Side-chain changes in a minibinder against MsrB

The target is bacterial peptide methionine sulfoxide reductase MsrB, an enzyme that repairs oxidized methionine.

Target sequence: MSQEYRRSPEAVSRLSPEQHRVTQEAGTEPAFDNAYWDNEEPGIYVDIVSGEPLFASVDKYDSGTGWPTFTRPIEPENVVEVPDSSLGIVRTEVRSAHGNSHLGHVFDDGPPETGGLRYCMNSAALRFVPRDDLEHEGYGEYRDVFERPQGRPRR

Its site spans strands and loops, mixing aromatic and aliphatic surfaces with charged side chains and accessible backbone. The binder has 64 residues and three helices, and meets the site mainly through its second helix and its C-terminal end.

Starting binder: QTFIERLAERWLRRVEGSESLRADAHRLIDMMRREYADVDAARDARQDALEREADQRMAEILFN

Folding the sequences together gives this model.
């Protein structure tokens, strides 16, 4: 919110080859062989490049796809949705607004009770910040997400 | 039954709850039928590898 997130050349230079391929070249990591597909720890997911907050564990669900999957972003202004065409089909790419990282795609087959959206992201574009680390990593404003009944995130 | 026919059965069932994903799956399966039209059905090991590769492509395109 008050912190300015940006894409720095230094942050891009620190990416591993797989992180670079995913975020900068729109690659897709392997299903069921990535850092966060089965992560159930409470916390938030931030852009690996800019550090901007993108998703929260309270919105994560098991989609059966083998990628970390969310029903909504924790900060809608931090995601950009753009058309993506391949093989005669159209998908909706999701990118980070400030880091300009490829994150994955959003689909309409998510749970109806949370609005029908499935944000299916690549772990290589994300860094997980555990709930207990939020304040000391500068994400203290997101602590209250875990104190609400049913874990409802900010809209 | 060819691997494309097995692939089609699995994926159309997997996405049967979504009209848009089912339409996309049909398009991708038709593309793959043409792409693999000349694969020798008698070479079981090669078909298994192609099926795994096709499964990965379907999952990537429909799910991520």
């Amino acid at each position: 919110m008050s912190q300015e997130y940006r894409r720095s050349p230094e942050a891009v230079s620190r990416l591993s080859p797989e992180q670079h391929r995913v975020t900068q070249e729109a690659g897709t990591e392997p299903a069921f062989d990535n850092a966060y597909w089965d992560n159930e720890e409470p916390g938030i997911y931030v852009d690996i490049v800019s550090g901007e907050p993108l998703f929260a564990s309270v919105d994560k669900y098991d989609s059966g796809t083998g990628w970390p999957t969310f029903t909504r972003p924790i900060e809608p202004e931090n995601v950009v949705e753009v058309p993506d065409s391949s093989l005669g089909i159209v998908r909706t790419e999701v990118r980070s607004a400030h880091g300009n990282s490829h994150l994955g795609h959003v689909f309409d087959d998510g749970p109806p009770e949370t609005g029908g959206l499935r944000y299916c992201m690549n772990s290589a574009a994300l860094r997980f910040v555990p709930r207990d680390d939020l304040e000391h990593e500068g994400y203290g404003e997101y602590r209250d997400v875990f104190e609400r009944p049913q874990g409802r995130p900010r809209r | 039954q060819t691997f494309i026919e097995r692939l089609a059965e699995r994926w159309l069932r997997r996405v049967e709850g979504s009209e848009s994903l089912r339409a996309d799956a049909h398009r991708l399966i038709d593309m793959m039928r043409r792409e693999y039209a000349d694969v020798d059905a008698a070479r079981d090991a090669r078909q298994d590898a192609l099926e795994r590769e096709a499964d990965q492509r379907m999952a990537e395109i429909l799910f991520n």

Every structure and effect described here is a prediction, and none comes from a measurement. Each trial makes substitutions in the incumbent, the best binder so far, and they carry forward only if the variant replaces it.

Q: What follows from changing aspartate 24 to tryptophan, methionine 31 to valine, phenylalanine 63 to tryptophan and asparagine 64 to serine?

A: Predicted affinity is much lower. In the incumbent, Phe63 and Asn64 both lie against target Trp67, and Asn64 hydrogen-bonds to target Thr28, His105, Cys120 and Asn122. The variant cannot be placed reliably, and no single substitution can be blamed.

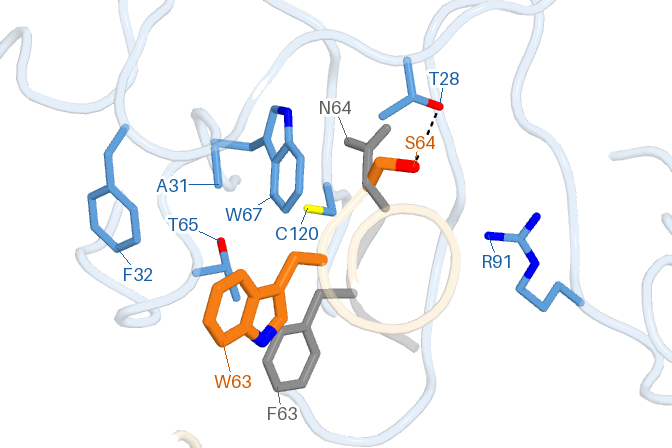
Asparagine 64 to serine and phenylalanine 63 to tryptophan, with old side chains gray, new ones orange and target residues, including Thr28, Thr65 and Trp67, blue. These views use one predicted model apiece and draw its polar contacts as dashes; some don't hold up in repeat predictions, and the text doesn't count them.

Q: What does serine 20 to asparagine do?

A: Predicted affinity is about the same, so the incumbent stays. Ser20, in the second helix, has no steady partner here, whereas Asn20 hydrogen-bonds to target Asp108. Competition from water may leave such a bond with little net value.

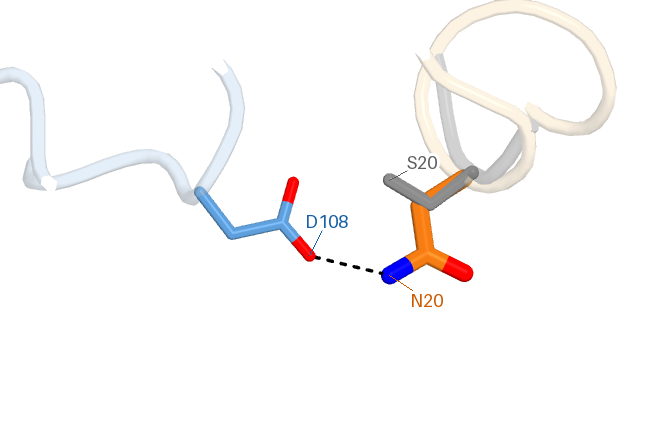
Serine 20 to asparagine, beside target Asp108.

Q: How does arginine 27 to valine fare?

A: It is predicted to improve binding, and Val27 enters the incumbent. Both side chains rest against target Ile89 from the second helix. A compact nonpolar group plausibly suits that hydrophobic partner better than a long, charged one.

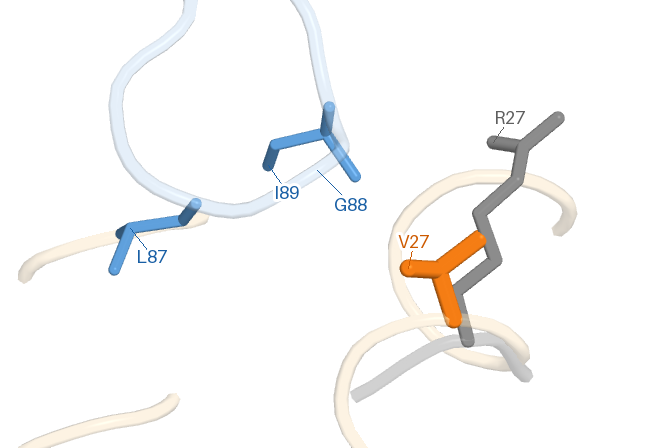
Arginine 27 to valine, with target Leu87, Gly88 and Ile89.

Q: What about isoleucine 61 to lysine with asparagine 64 to glutamate?

A: The pair is predicted to weaken binding greatly. The incumbent's Ile61, in the third helix, touches target Leu87 and Arg91, while Asn64 holds a network of hydrogen bonds. New charges may be costly in either place, but the variant's position is too uncertain to tell.

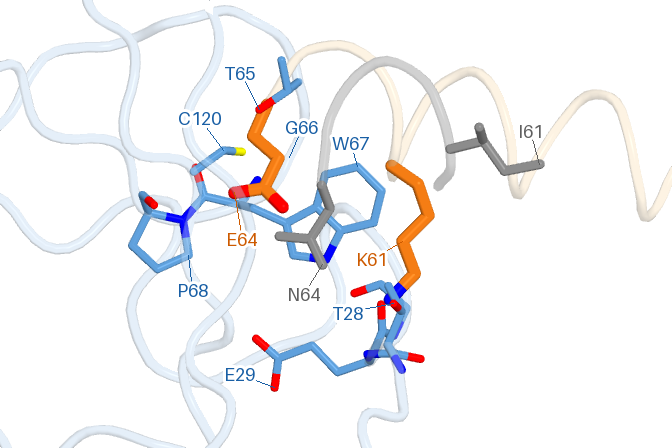
Asparagine 64 to glutamate and isoleucine 61 to lysine, overlaid on the earlier design's pose near target Thr28, Thr65 and Trp67.

Q: What is the effect of glutamate 60 to isoleucine?

A: The modelled interface is about as good as before, and the substitution is not kept. Either residue lies against target Thr28 and Trp67, suggesting that the charge is dispensable. Ile60 adds a backbone hydrogen bond to target Arg91, and binder Leu28 reaches target Leu87, without evident benefit.

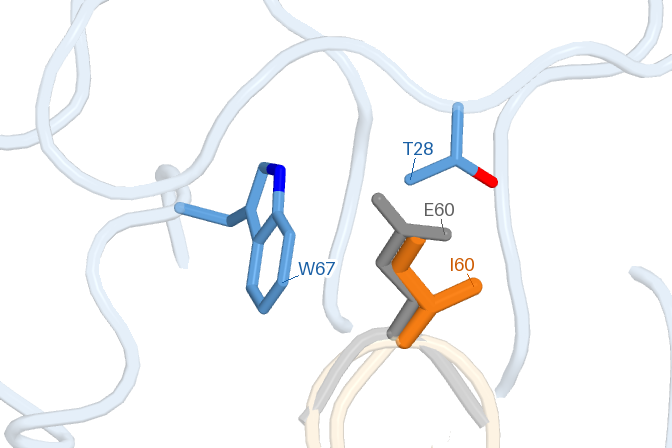
Glutamate 60 to isoleucine, with target Thr28 and Trp67.

Q: How does the design respond to leucine 62 to alanine?

A: Predicted affinity is far lower. The backbone at this third-helix position still hydrogen-bonds to target Arg118, and binder Asn64 even gains a bond to target Thr28, so the contacts do not explain the loss. Leucine's bulk may help support the binder's C-terminal end.

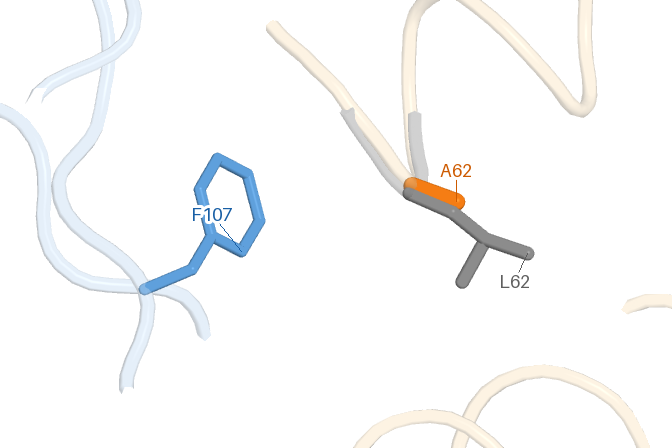
Leucine 62 to alanine, near target Phe107.

Q: A trial combines valine 27 to methionine, leucine 28 to tryptophan, phenylalanine 63 to tryptophan and asparagine 64 to isoleucine. What results?

A: The modelled interface deteriorates sharply, leaving no dependable bound arrangement. The incumbent's Val27 and Leu28 both touch target Ile89, where larger groups might crowd, and isoleucine cannot make Asn64's side-chain hydrogen bonds. These possible causes cannot be separated.

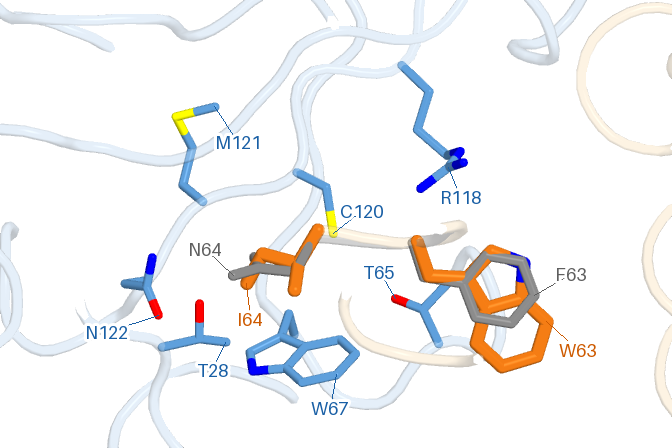
Asparagine 64 to isoleucine and phenylalanine 63 to tryptophan, with target Thr65, Trp67 and Asn122.

Q: What comes of serine 20 to arginine, valine 27 to arginine, alanine 41 to glutamate and asparagine 64 to glutamine?

A: Together they are predicted to impair binding. Arg20 forms a salt bridge with target Asp108, which Ser20 hydrogen-bonds in this incumbent. Gln64 keeps asparagine's partners, and loop residue Glu41 has none on the target. However, binder Leu21 leaves target Asp109, Glu60 leaves target Trp67, and Ile61 loses its bond to target Arg91. Undoing the earlier gain at position 27 probably contributes.

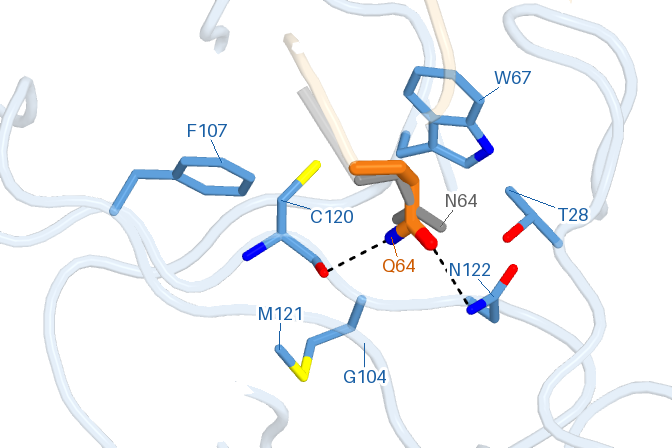
Asparagine 64 to glutamine, with target Thr28, Trp67, Cys120 and Asn122.

Q: What does leucine 21 to phenylalanine do?

A: It is predicted to weaken binding substantially. Leu21, in the second helix, touches target Asp109, and the new ring also reaches target Phe107. Yet binder Arg14, Ser20 and Leu62 lose their hydrogen bonds to target Gly64, Asp108 and Arg118, respectively. The ring may shift how the binder sits.

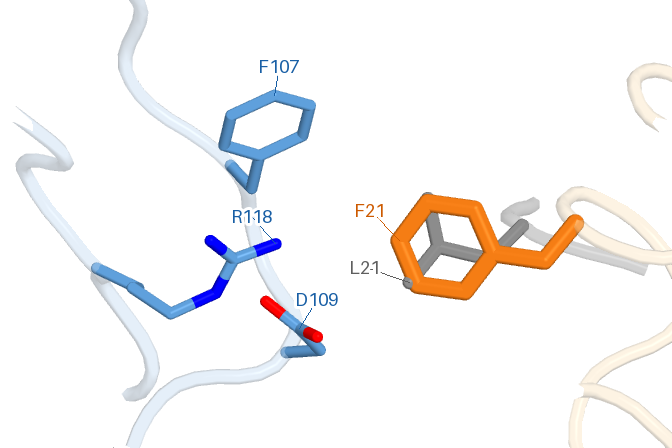
Leucine 21 to phenylalanine, with target Phe107, Asp109 and Arg118.

Q: How do aspartate 24 to glutamate, alanine 59 to glycine, isoleucine 61 to tyrosine and phenylalanine 63 to tyrosine fare?

A: Predicted affinity is much lower, and the variant's placement is unreliable. Glycine may loosen the third helix where Ala59 grazes target Trp67, and the tyrosines may fit poorly near target Leu87 and Thr65. Neither idea is tested alone.

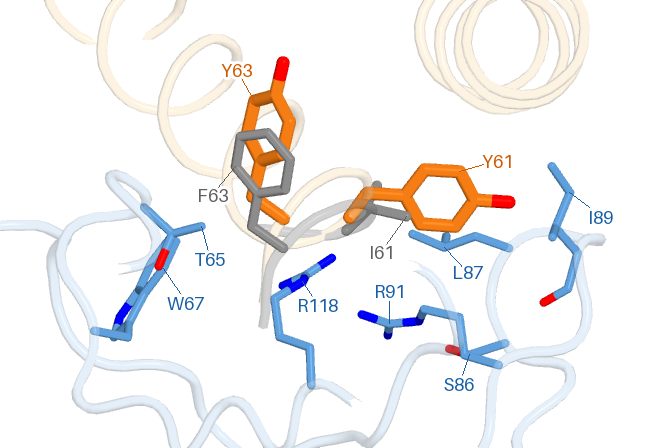
Phenylalanine 63 to tyrosine and isoleucine 61 to tyrosine, with target Thr65, Trp67, Leu87 and Arg91.

Q: What follows from serine 20 to asparagine, aspartate 24 to methionine, methionine 31 to glutamine and phenylalanine 63 to leucine?

A: The modelled interface improves, and all four join the incumbent. Met24 offers target Ile89 a nonpolar neighbour in place of a charge and extends to target Arg91. Gln31 hydrogen-bonds to the backbone of target Leu87, where Met31 lacks a lasting contact. Asn20 keeps the bond to target Asp108, and Leu63 still covers target Thr65 and Trp67. The new contacts may help, but the credit belongs to the set.

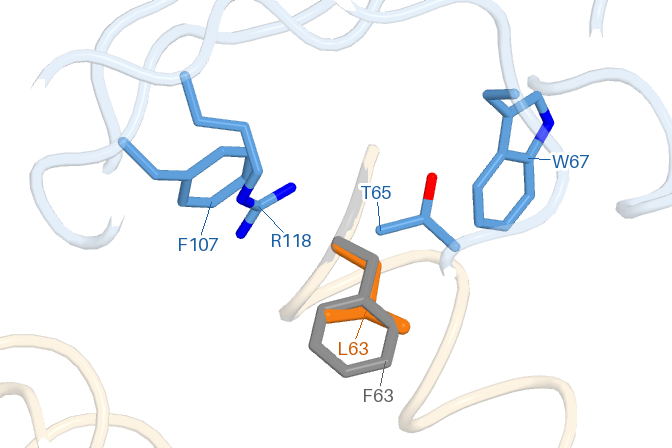
Phenylalanine 63 to leucine, with target Thr65, Trp67 and Arg118.

Q: What is the effect of leucine 62 to lysine?

A: It is predicted to impair binding severely, and no trustworthy complex emerges. Leu62's only steady target contact is its backbone bond to Arg118. Since alanine also fares badly, a sizeable nonpolar side chain may be needed to position that backbone.

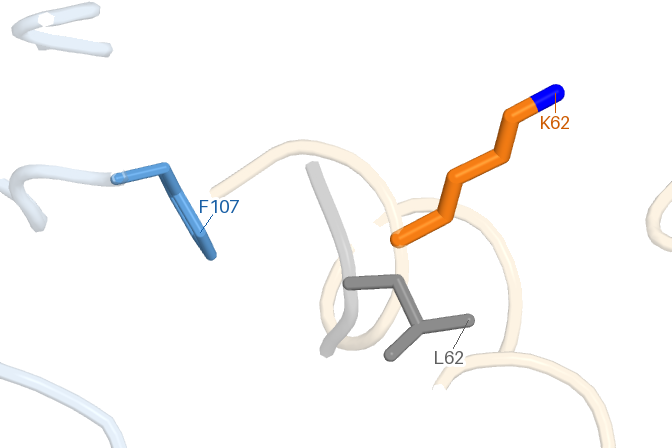
Leucine 62 to lysine, near target Phe107.

Q: What about methionine 24 to isoleucine, glutamate 60 to glutamine, leucine 62 to phenylalanine and leucine 63 to phenylalanine?

A: The modelled interface deteriorates greatly, and the new contacts cannot be assigned. Adjacent rings might disturb the helix end that meets target Trp67 and Arg118, but earlier incumbents accommodate Phe63, and the cause remains open.

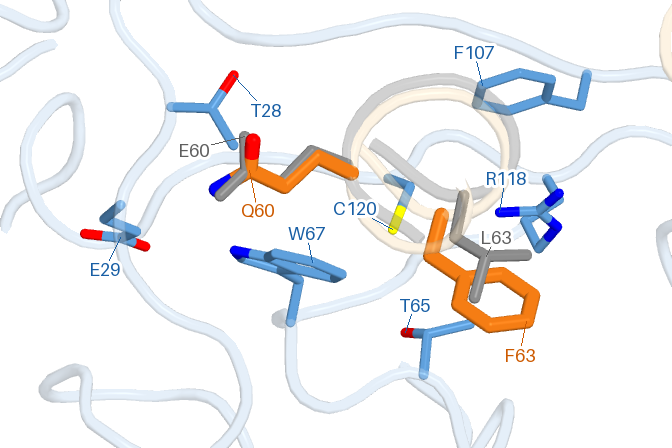
Leucine 63 to phenylalanine and glutamate 60 to glutamine, with target Thr28, Thr65 and Trp67.

Q: A trial pairs valine 27 to leucine with leucine 63 to tryptophan. What happens?

A: Predicted affinity is far lower. Leu27 still meets target Ile89, and Trp63 still meets target Thr65 and Trp67, but binder Gln31 loses its bond to target Leu87. Extra bulk at either position may displace the binder without winning new partners.

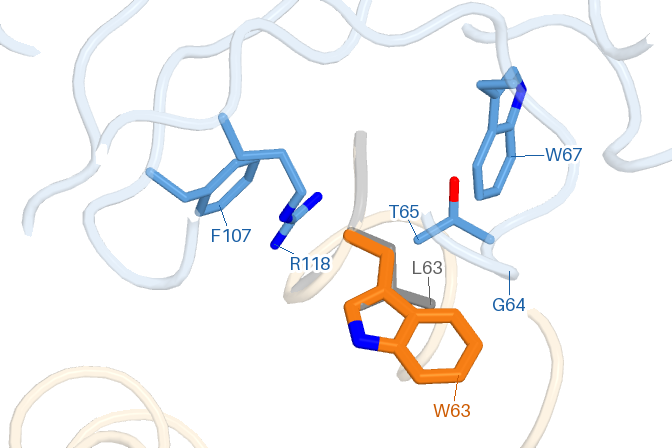
Leucine 63 to tryptophan, with target Thr65, Trp67 and Arg118.

Q: What comes of valine 15 to threonine, methionine 24 to isoleucine, valine 39 to aspartate and asparagine 64 to glutamine?

A: They are predicted to weaken binding greatly. Positions 15 and 39 have no steady target contact before or after. Gln64 adds a hydrogen bond to target Trp67, but the shorter Ile24 misses target Arg91, and binder Asn20, Val27 and Gln31 lose their contacts. A loosened second helix may outweigh the additions near the terminus.

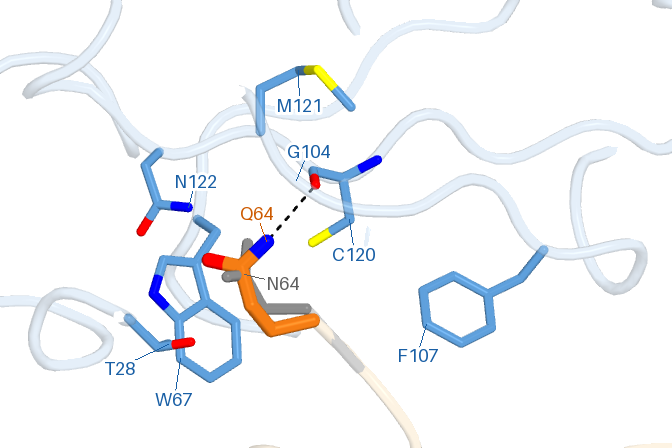
Asparagine 64 to glutamine, among target Thr28, Trp67 and Asn122.

Q: How does leucine 21 to tyrosine fare?

A: The modelled interface deteriorates sharply. Like Leu21 in this incumbent, Tyr21 touches target Phe107 and Asp109, and it adds hydrogen bonds to target Asp108. Binder Ser18 and Asn20 lose their own bonds to that aspartate, however, and Gln31 releases target Leu87. As with phenylalanine, a ring seems too bulky here.

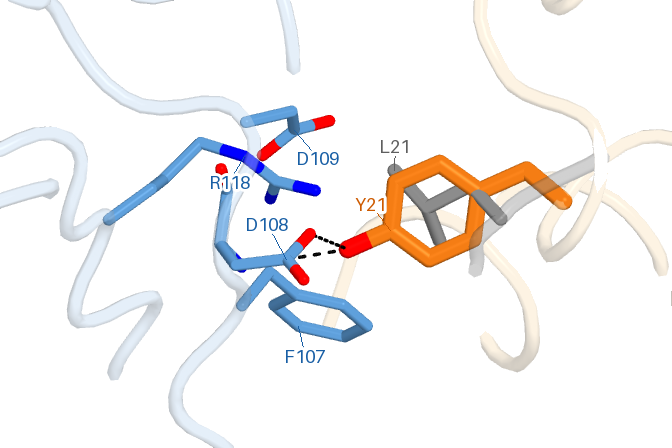
Leucine 21 to tyrosine, with target Phe107, Asp108 and Asp109.

Q: What do leucine 21 to isoleucine and arginine 43 to aspartate do together?

A: They are predicted to strengthen binding, and both enter the incumbent. Ile21 keeps leucine's contacts with target Phe107 and Asp109, while loop position 43 has no steady target partner either way. The contacts leave the gain unexplained, though side-chain shape or altered charge could contribute.

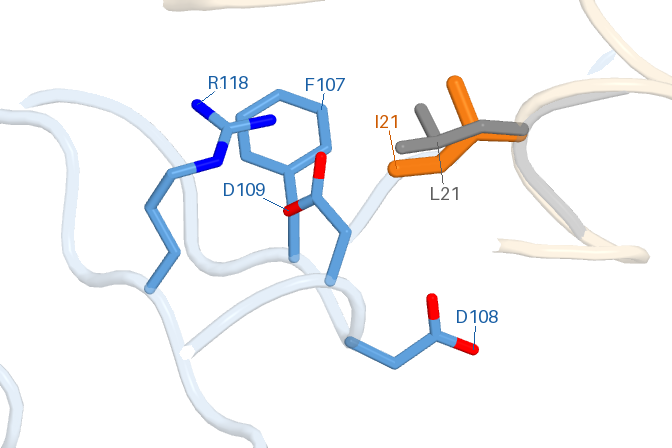
Leucine 21 to isoleucine, with target Phe107, Asp108 and Asp109.

Q: How does the design respond to asparagine 64 to tyrosine?

A: Predicted affinity is much lower. Tyr64 adds packing against target Cys120, Met121 and Asn122, but loses the backbone-to-backbone bond with target His105 and the bond to the backbone of Cys120. Binder Leu63 also leaves target Trp67. The ring apparently disrupts a close polar fit.

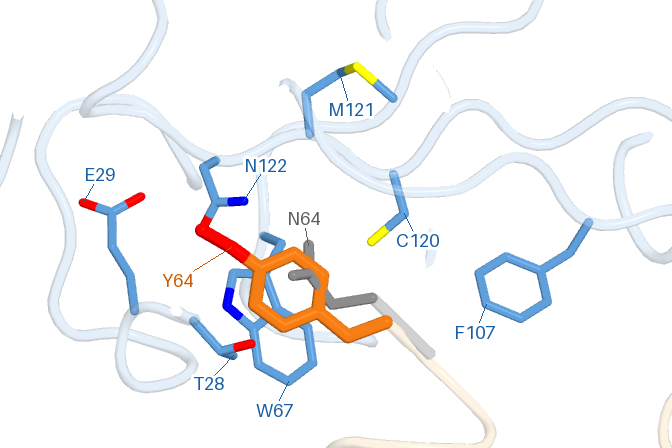
Asparagine 64 to tyrosine, with target Trp67, Cys120, Met121 and Asn122.

The best design overall carries Asn20, Ile21, Met24, Val27, Gln31, Asp43 and Leu63. Its predicted affinity is much higher than the starting binder's, and its interface is modelled with confidence.

Final binder: QTFIERLAERWLRRVEGSENIRAMAHVLIDQMRREYADVDAADDARQDALEREADQRMAEILLN

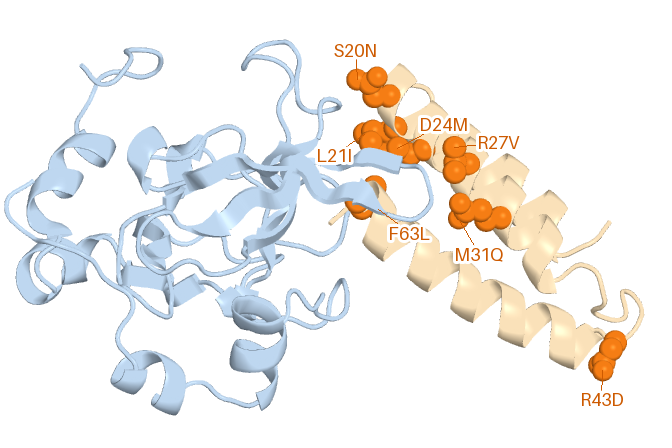
The whole final complex, with the target pale blue, the binder pale orange and side chains that differ from the start as orange spheres.

At the binder's C-terminal end, the predictions favor Asn64, which lies against target Thr28 and Trp67 while hydrogen-bonding to target His105, Cys120 and Asn122. They favor aliphatic residues just before it: Ile61 against target Leu87 and Arg91, Leu62 with its backbone bonded to target Arg118, and Leu63 against target Thr65 and Trp67. Positions 61 and 63 are only varied in combinations, so those preferences are less certain. Position 60 accepts glutamate or isoleucine.

Along the second helix, the predictions favor an aliphatic residue at 21 against target Phe107 and Asp109, with nonpolar Met24, Val27 and Leu28 around target Ile89. Polar residues flank this patch, Ser18 and Asn20 bonding to target Asp108 and Gln31 to the backbone of target Leu87.

The predictions most clearly disfavor phenylalanine or tyrosine at 21, alanine or lysine at 62, and tyrosine at 64, and every combination containing tryptophan at 63 also fares badly. Overall, they favor moderately sized side chains that let the second helix and the C-terminal end sit on the target together.